The target was FlbT, a repressor of flagellar biosynthesis from Ferrovibrio, although the sequence used may represent only one domain of the protein.

Target sequence: MEGGAVTTPPDAVPLIITLKAGEKFILNRAVLSLSKSASIVIENKASFLREKHIMKPEDVDTGAKRIYYYCQLAYLWDEQYDEYYAKAKDACMEFVKAAPSTHALIGNIGAALAQKDYFKLLKLARRLIEVERRLIDVGKKPVSDSAERT

Starting minibinder, 65 residues: MEFSKEEFLKVFGKNRGLTEEEFDEAVKDPSKSLKLIFKFLDKGKFTKKELKLIIAFGKYVQKNN

Predicted complex (target, then binder):
């Protein structure tokens, strides 16, 4: 036990996470699940992703998911950050060529990645996936009422 | 709220070597604007002030395209 009460700077906070039985999560680089539902307390700095936010390599079938995937790898594998930063940057540059209207969001993704602001980064990258999905759906539909709102 | 080209050029001209020519080219083309942002990031992380200007820059480019 590192001692009793932790006296920390104002920006340090324990993270309490409630996880369901069988729900997969990543803590640092380990993929884990609990046999029974429980709450865990992460008491210091760690990488954490719960199942709904884990991008699996077999699911990377679009440009935005590729950007998310490289951002996720940069977060989980800090020793290889430069490699994944370069791959994310290249994927971002390719994506904006195909979807110029997303350049502001992608610029914010690039800045968050460079700052290693991973919670903001992955949130922005998930938003890009949602924007991409809508763009693909519009391109497939010849005419619809929902297309008129954009 | 309002984007200032003058403030953007002053900050990034001093900090990253941005010229007005580079700025004028970047605002015309979303791909060039993104390339400019990554060029800046290659020289180091953004300060808080630079981050605010980059966010405003993205919106400005969107309005002008």
């Amino acid at each position: 036990m590192e001692g009793g009460a932790v006296t920390t700077p104002p920006d340090a906070v324990p993270l309490i996470i409630t996880l369901k039985a069988g729900e997969k999560f990543i803590l640092n680089r380990a993929v884990l699940s609990l046999s029974k539902s429980a709450s865990i307390v992460i008491e210091n700095k760690a990488s954490f992703l719960r199942e709904k936010h884990i991008m699996k390599p077999e699911d990377v079938d679009t440009g935005a998911k590729r950007i998310y995937y490289y951002c996720q790898l940069a977060y989980l594998w800090d020793e290889q950050y430069d490699e994944y930063y370069a791959k994310a940057k290249d994927a971002c540059m390719e994506f904006v060529k195909a979807a110029p209207s997303t350049h502001a969001l992608i610029g914010n993704i690039g800045a968050a990645l460079a700052q290693k602001d991973y919670f903001k980064l992955l949130k922005l990258a998930r938003r890009l996936i949602e924007v991409e999905r809508r763009l693909i759906d519009v391109g497939k539909k010849p005419v619809s009422d929902s297309a008129e709102r954009t | 709220m309002e984007f200032s080209k003058e403030e953007f050029l002053k900050v990034f001209g001093k900090n990253r070597g941005l010229t007005e020519e580079e700025f004028d080219e970047a605002v015309k083309d979303p791909s060039k604007s993104l390339k400019l942002i990554f060029k800046f990031l290659d020289k180091g992380k953004f300060t808080k002030k630079e981050l605010k200007l980059i966010i405003a820059f993205g919106k400005y480019v969107q309005k002008n395209n």

The site was a largely helical surface extending from Y85 to Q115 of the target. It combined a hydrophobic patch (C92, M93, V96 and I106) with a stretch of small residues (G110, A111 and A114), bordered by K89, H103 and Q115. The starting binder met it with helix 3, the following loop and part of helix 4.

All structures and binding outcomes were computed, and none was tested by experiment. Each variant was made from, and compared with, the best design at that point, termed the parent.

## Variant 1: Q62F

Q62, in helix 4 of the binder, rested against target H103. Weaker binding was computed for Q62F. The phenylalanine kept that contact and reached target S101, while binder D42 gained a hydrogen bond to target Y85. These additions did not explain the decline, though the position may suit a polar side chain.

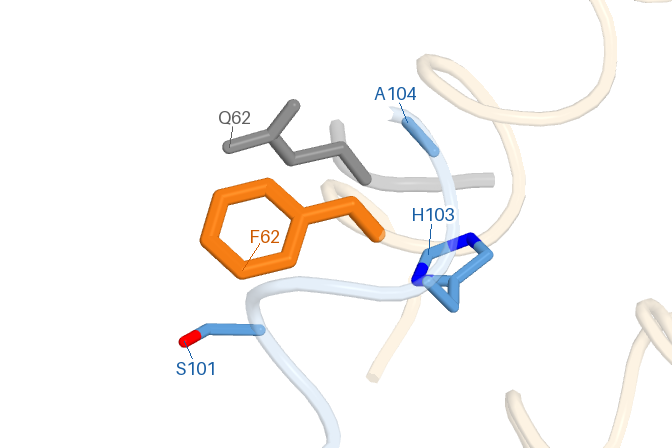
Q62F beside target S101, H103 and A104, with the old side chain in gray, the new one in orange and target residues in blue. These views use one predicted model apiece and draw its polar contacts as dashes; some don't hold up in repeat predictions, and the text doesn't count them.

## Variant 2: P30L/S31M

In helix 3, P30 lay against target P100 and H103, and S31 grazed M93, V96 and K97. The predicted verdict on P30L/S31M was greatly reduced binding, and the binder could no longer be placed reliably. Two larger side chains may have crowded this end of the interface, but their effects could not be separated.

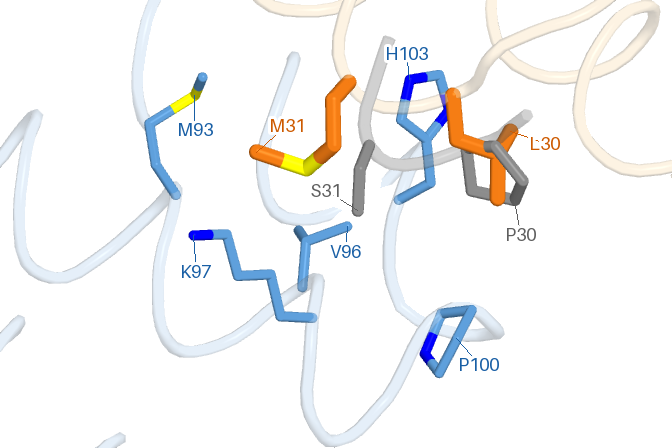
P30L/S31M with target M93, V96, K97, P100 and H103.

## Variant 3: F38Y/Q62Y

F38 of helix 3 sat among target Y85, K89, C92, M93 and G110, while Q62 touched H103. With F38Y/Q62Y in the sequence, affinity was expected to be far lower. No dependable binding mode emerged. Burying a hydroxyl group at position 38 could have been costly, although the second tyrosine may also have contributed.

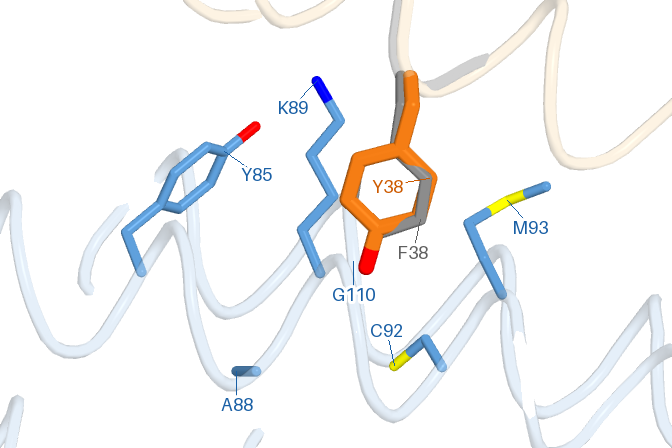
F38Y, with the variant overlaid on the parent's pose, among target Y85, K89, C92, M93 and G110.

## Variant 4: K35Q

K35 of helix 3 leaned on target M93. Binding was computed to be essentially unaltered by K35Q, and the substitution was not retained. Glutamine made the same contact, suggesting that it depended on the methylene groups common to both residues more than on the lysine's charge.

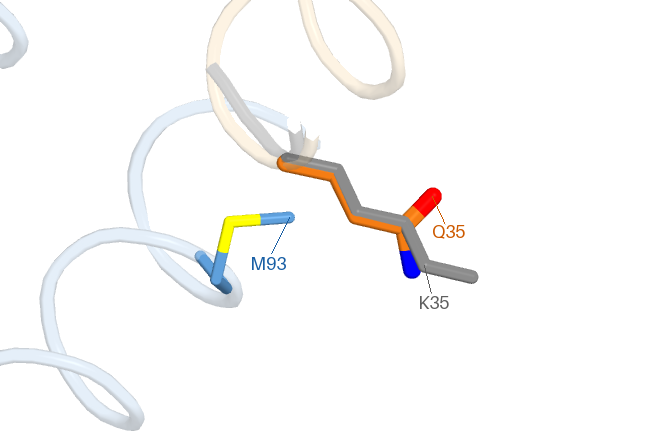
K35Q next to target M93.

## Variant 5: L41I/V61I

L41 of helix 3 covered target G110, A111 and A114, and V61 of helix 4 touched H103. The prediction for L41I/V61I was sharply reduced binding, with no trustworthy arrangement of the complex. Both substitutions preserved hydrophobicity, so shape was the likelier problem, whether from branching nearer the backbone at position 41 or added bulk at position 61.

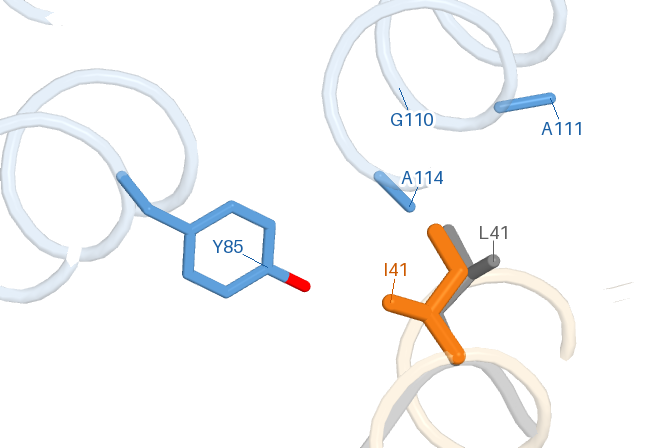
L41I with target Y85, G110, A111 and A114.

## Variant 6: G58H

G58 of helix 4 made only glancing contact with target H103 and A104. Once G58H was introduced, modelled affinity was lower. The histidine lay against target A104 and G107, so filling this space was apparently insufficient. Its rigid ring may have fitted poorly so close to the target helix.

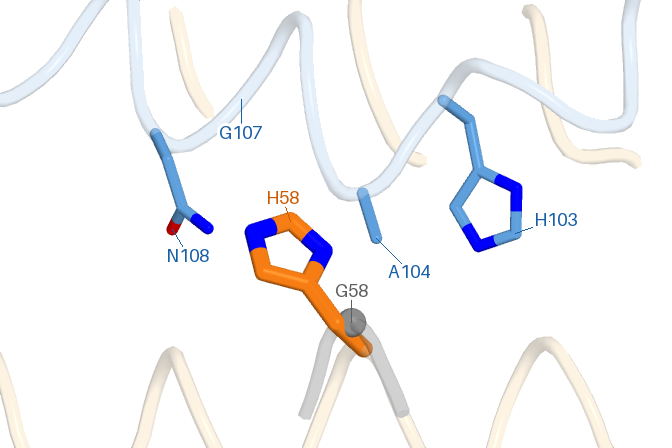
G58H facing target H103, A104, G107 and N108.

## Variant 7: D42S/G58Q

D42 of helix 3 formed a salt bridge with target K89, while G58 scarcely reached H103 and A104. Much tighter binding was computed for D42S/G58Q, which replaced the starting design as the parent.

S42 had no persistent partner. Q58, however, rested on target A104 and hydrogen-bonded to that residue's backbone, while its own backbone bonded to H103. Binder Q62 also gained a hydrogen bond to H103, and the bond from the backbone of binder F46 to target Q115 was lost. A flexible amide may have satisfied polar groups that histidine could not, but neither substitution was examined alone.

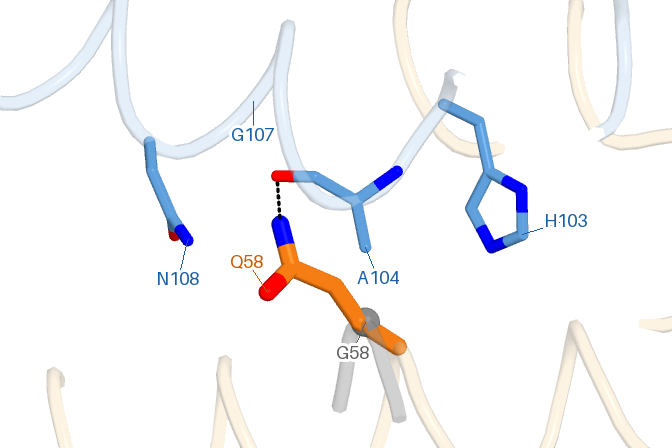
G58Q facing target H103, A104, G107 and N108.

## Variant 8: L41G

L41G removed the helix 3 side chain that lay over target G110, A111 and A114. The verdict was improved predicted binding, and the substitution was carried forward.

G41 only brushed target Y85 and A114, but the backbones of binder F38 and S42 now hydrogen-bonded to Y85, against which F38 also packed. Binder P30, F38 and Q58 lost their packing with target P100, M93 and A104, respectively. Although glycine usually destabilizes a helix, removing the leucine probably gave the target tyrosine room to approach the binder's main chain.

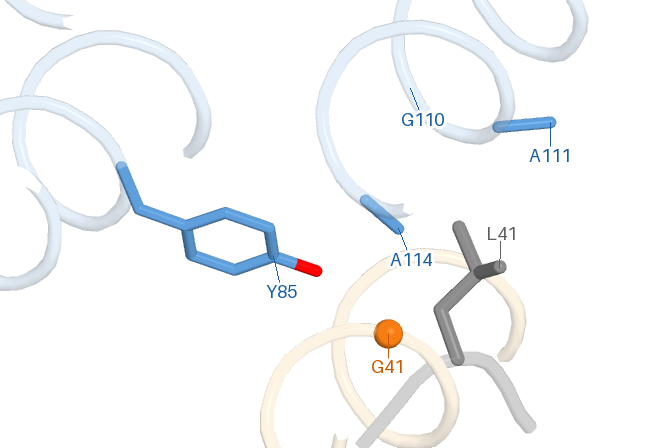
L41G with target Y85, G110, A111 and A114.

## Variant 9: I37T/F38G

I37 of helix 3 lightly touched target Y85, G107, G110 and A111, and its neighbour F38 nestled among Y85, K89, C92 and G110. With I37T/F38G in place, expected affinity was far lower, and the binder's position became uncertain. The pair removed much of the nonpolar surface in the middle of the interface, a plausible cause that could not be apportioned between them.

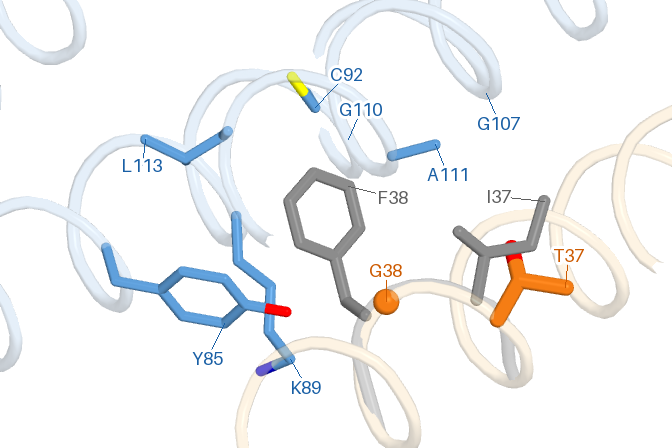
I37T/F38G, overlaid on the parent's pose, near target Y85, K89, C92, G107, G110 and A111.

## Variant 10: N64L

N64, near the end of helix 4, had no lasting contact with the target. Computed binding was about the same for N64L, so the parent was kept. Leucine found no partner either, presumably because the position lay outside the interface.

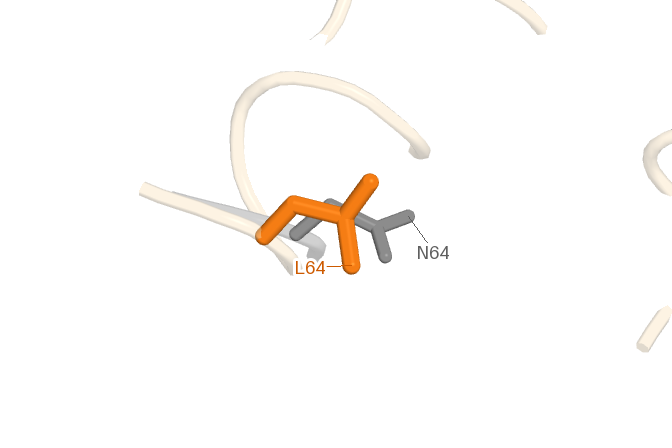
N64L, with no target residue near enough to be drawn.

## Variant 11: F38M

F38M placed a flexible thioether where the helix 3 ring had met target Y85, K89, C92 and G110. The modelled verdict was greatly reduced binding. Methionine kept the packing with Y85, K89 and G110, but not C92, and the binder shifted. The backbone hydrogen bonds to Y85 disappeared, and binder L34 left target V96, although Q58 gained contact with target H103. The flat ring seemed to position helix 3 in a way that hydrophobicity alone could not.

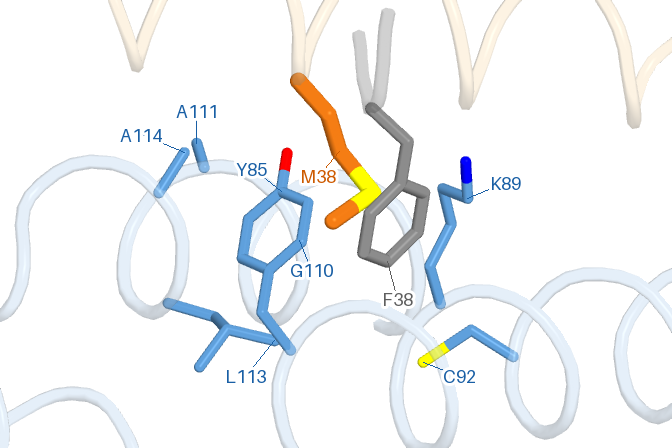
F38M among target Y85, K89, C92 and G110.

## Variant 12: I37K

I37K introduced a charge into helix 3 where isoleucine had skimmed target Y85, G107, G110 and A111. Once lysine was present, predicted affinity fell steeply, and no credible complex was obtained. The small nonpolar residues opposite offered nothing to compensate a buried charge, which may explain why so light a contact was so sensitive.

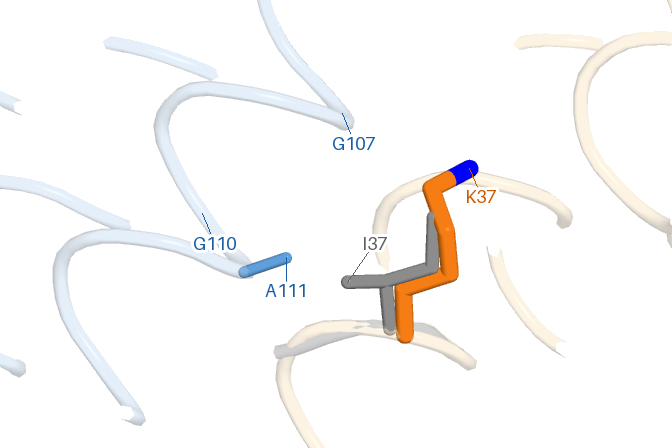
I37K, overlaid on the parent's pose, opposite target G107, G110 and A111.

## Variant 13: F38A

F38A cut the side chain lying among target Y85, K89, C92 and G110 back to a methyl group. Far weaker binding was computed, without a well-defined placement of the binder. Alanine favors helices, so the loss probably reflected missing packing. Together with F38M, this isolated the importance of the phenylalanine.

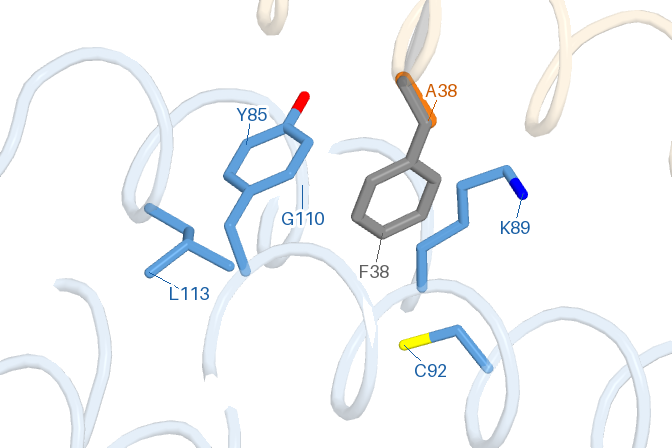
F38A, overlaid on the parent's pose, with target Y85, K89, C92, G110 and L113.

## Variant 14: K35Q/F46W

K35 touched target M93. F46, in the loop after helix 3, covered target A111, A114 and Q115, and in this parent its backbone was again hydrogen-bonded to Q115. The prediction for K35Q/F46W was much reduced binding.

Both new residues preserved these contacts. Elsewhere, binder L34 and K45 parted from target C92 and K116, respectively, and Q58 lost its bond to the backbone of target A104. Because K35Q had been neutral in the starting design, the bulkier indole was the likelier disturbance, though F46W was not tried alone.

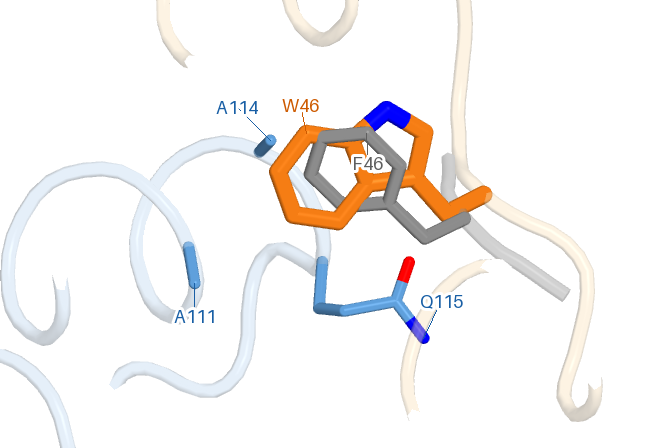
F46W against target A111, A114 and Q115.

## Variant 15: P30H/Q58E

P30 of helix 3 abutted target H103, and Q58 of helix 4 bonded to the backbone of A104. With P30H/Q58E in the sequence, affinity was predicted to be lower. H30 kept the contact with H103 and added a hydrogen bond, whereas E58 merely grazed target A104, G107 and N108. Glutamate cannot ordinarily donate a hydrogen bond to a backbone carbonyl, which offered one explanation, but a cost from H30 could not be excluded.

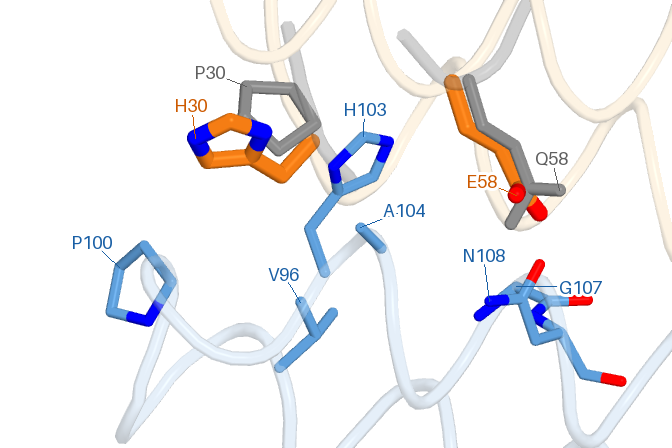
P30H/Q58E with target V96, P100, H103, A104, G107 and N108.

## Variant 16: F46A

F46A removed the loop's aromatic ring from target A111, A114 and Q115. Computed binding was much weaker. A46 held no stable contact, and the binder moved, separating its K45 from target Q115 and K116 and its L34 from C92. New contacts from binder I37, F38 and L51 to target G110, M93 and A114, respectively, did not compensate. The ring thus appeared to anchor this end of the interface.

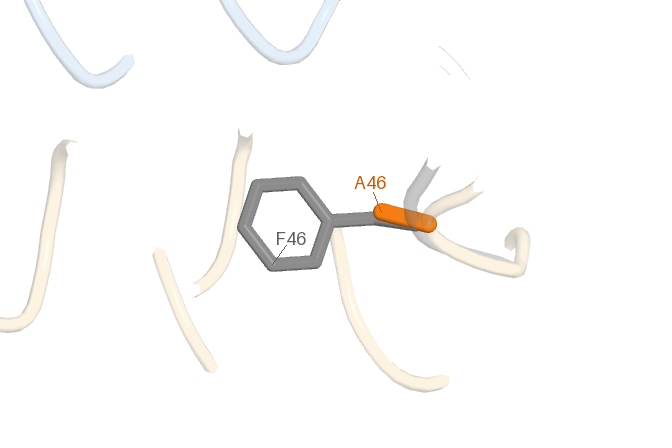
F46A, with the parent overlaid on the new pose and no target residue near enough to be drawn.

## Variant 17: L34V

L34 of helix 3 occupied the hydrophobic patch formed by target C92, M93, V96 and I106. The predicted verdict on L34V was improved binding, and this variant became the parent. Valine gave up C92, kept the rest of the patch and reached H103. Binder S31 and I37 also settled against target K97 and G107, respectively, suggesting that the shorter side chain let the helix sit closer.

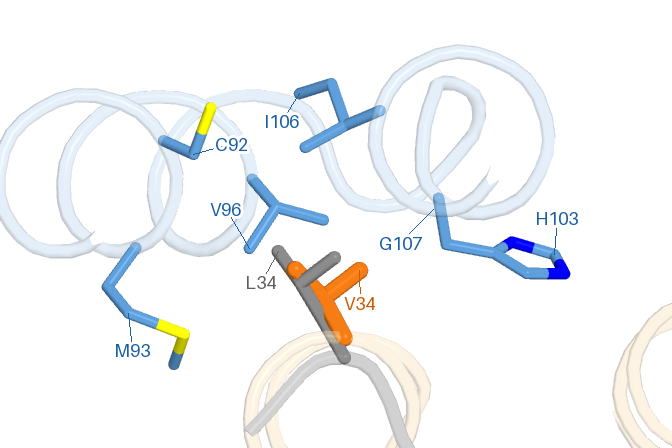
L34V among target C92, M93, V96, H103, I106 and G107.

## Variant 18: S31E

S31 of helix 3 now touched target K97. Once S31E was introduced, expected affinity was essentially unchanged, and serine was retained. Glutamate lay along target M93, V96 and K97 without forming a salt bridge, so the extra packing may only have offset the cost of partly desolvating its charge.

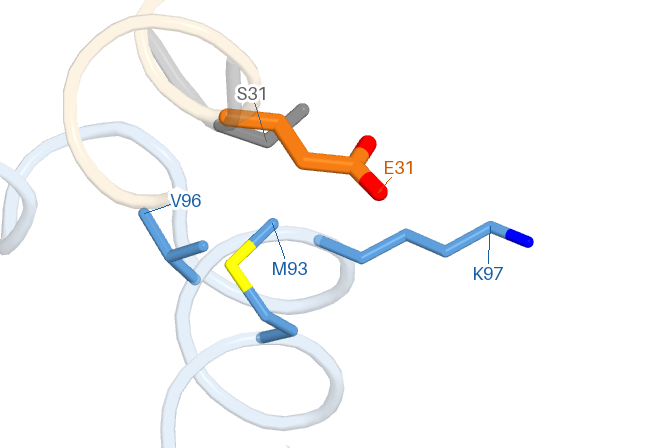
S31E beside target M93, V96 and K97.

## The resulting design and the target's preferences

The best design was D42S/G58Q/L41G/L34V, obtained as variant 17. It was predicted to bind far better than the starting design, with a confidently modelled interface.

Final sequence: MEFSKEEFLKVFGKNRGLTEEEFDEAVKDPSKSVKLIFKFGSKGKFTKKELKLIIAFQKYVQKNN

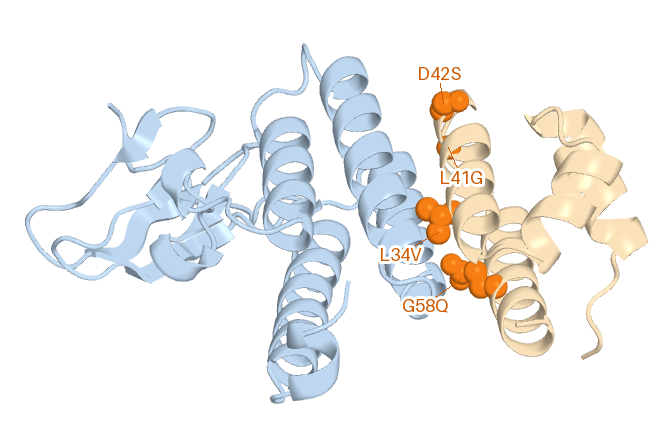
The final complex, with the target in pale blue, the binder in pale orange and side chains that differ from the start as orange spheres.

The predictions favored a binder anchored by two phenylalanines, F38 among target Y85, K89, C92 and G110, and F46 over A111, A114 and Q115. Every variant that replaced either fared far worse. Around F38, they favored a compact hydrophobic residue at position 34, a nonpolar one at position 37 and glycine at position 41, which appeared to open the binder's backbone to target Y85. In helix 4, the preferred design carried a neutral amide, Q58, which in the final model bonded to target N108 and the backbone of A104. It arrived together with S42, and the original salt bridge to target K89 was dispensable in that combination.

Binder positions 31, 35 and 64 tolerated the single substitutions tried there without benefit. The predictions disfavored lysine at position 37, histidine at 58 and phenylalanine at 62, as well as the pairs P30L/S31M, P30H/Q58E and L41I/V61I. Overall, they favored keeping the aromatic anchors and trimming selected neighbours over adding hydrophobic bulk.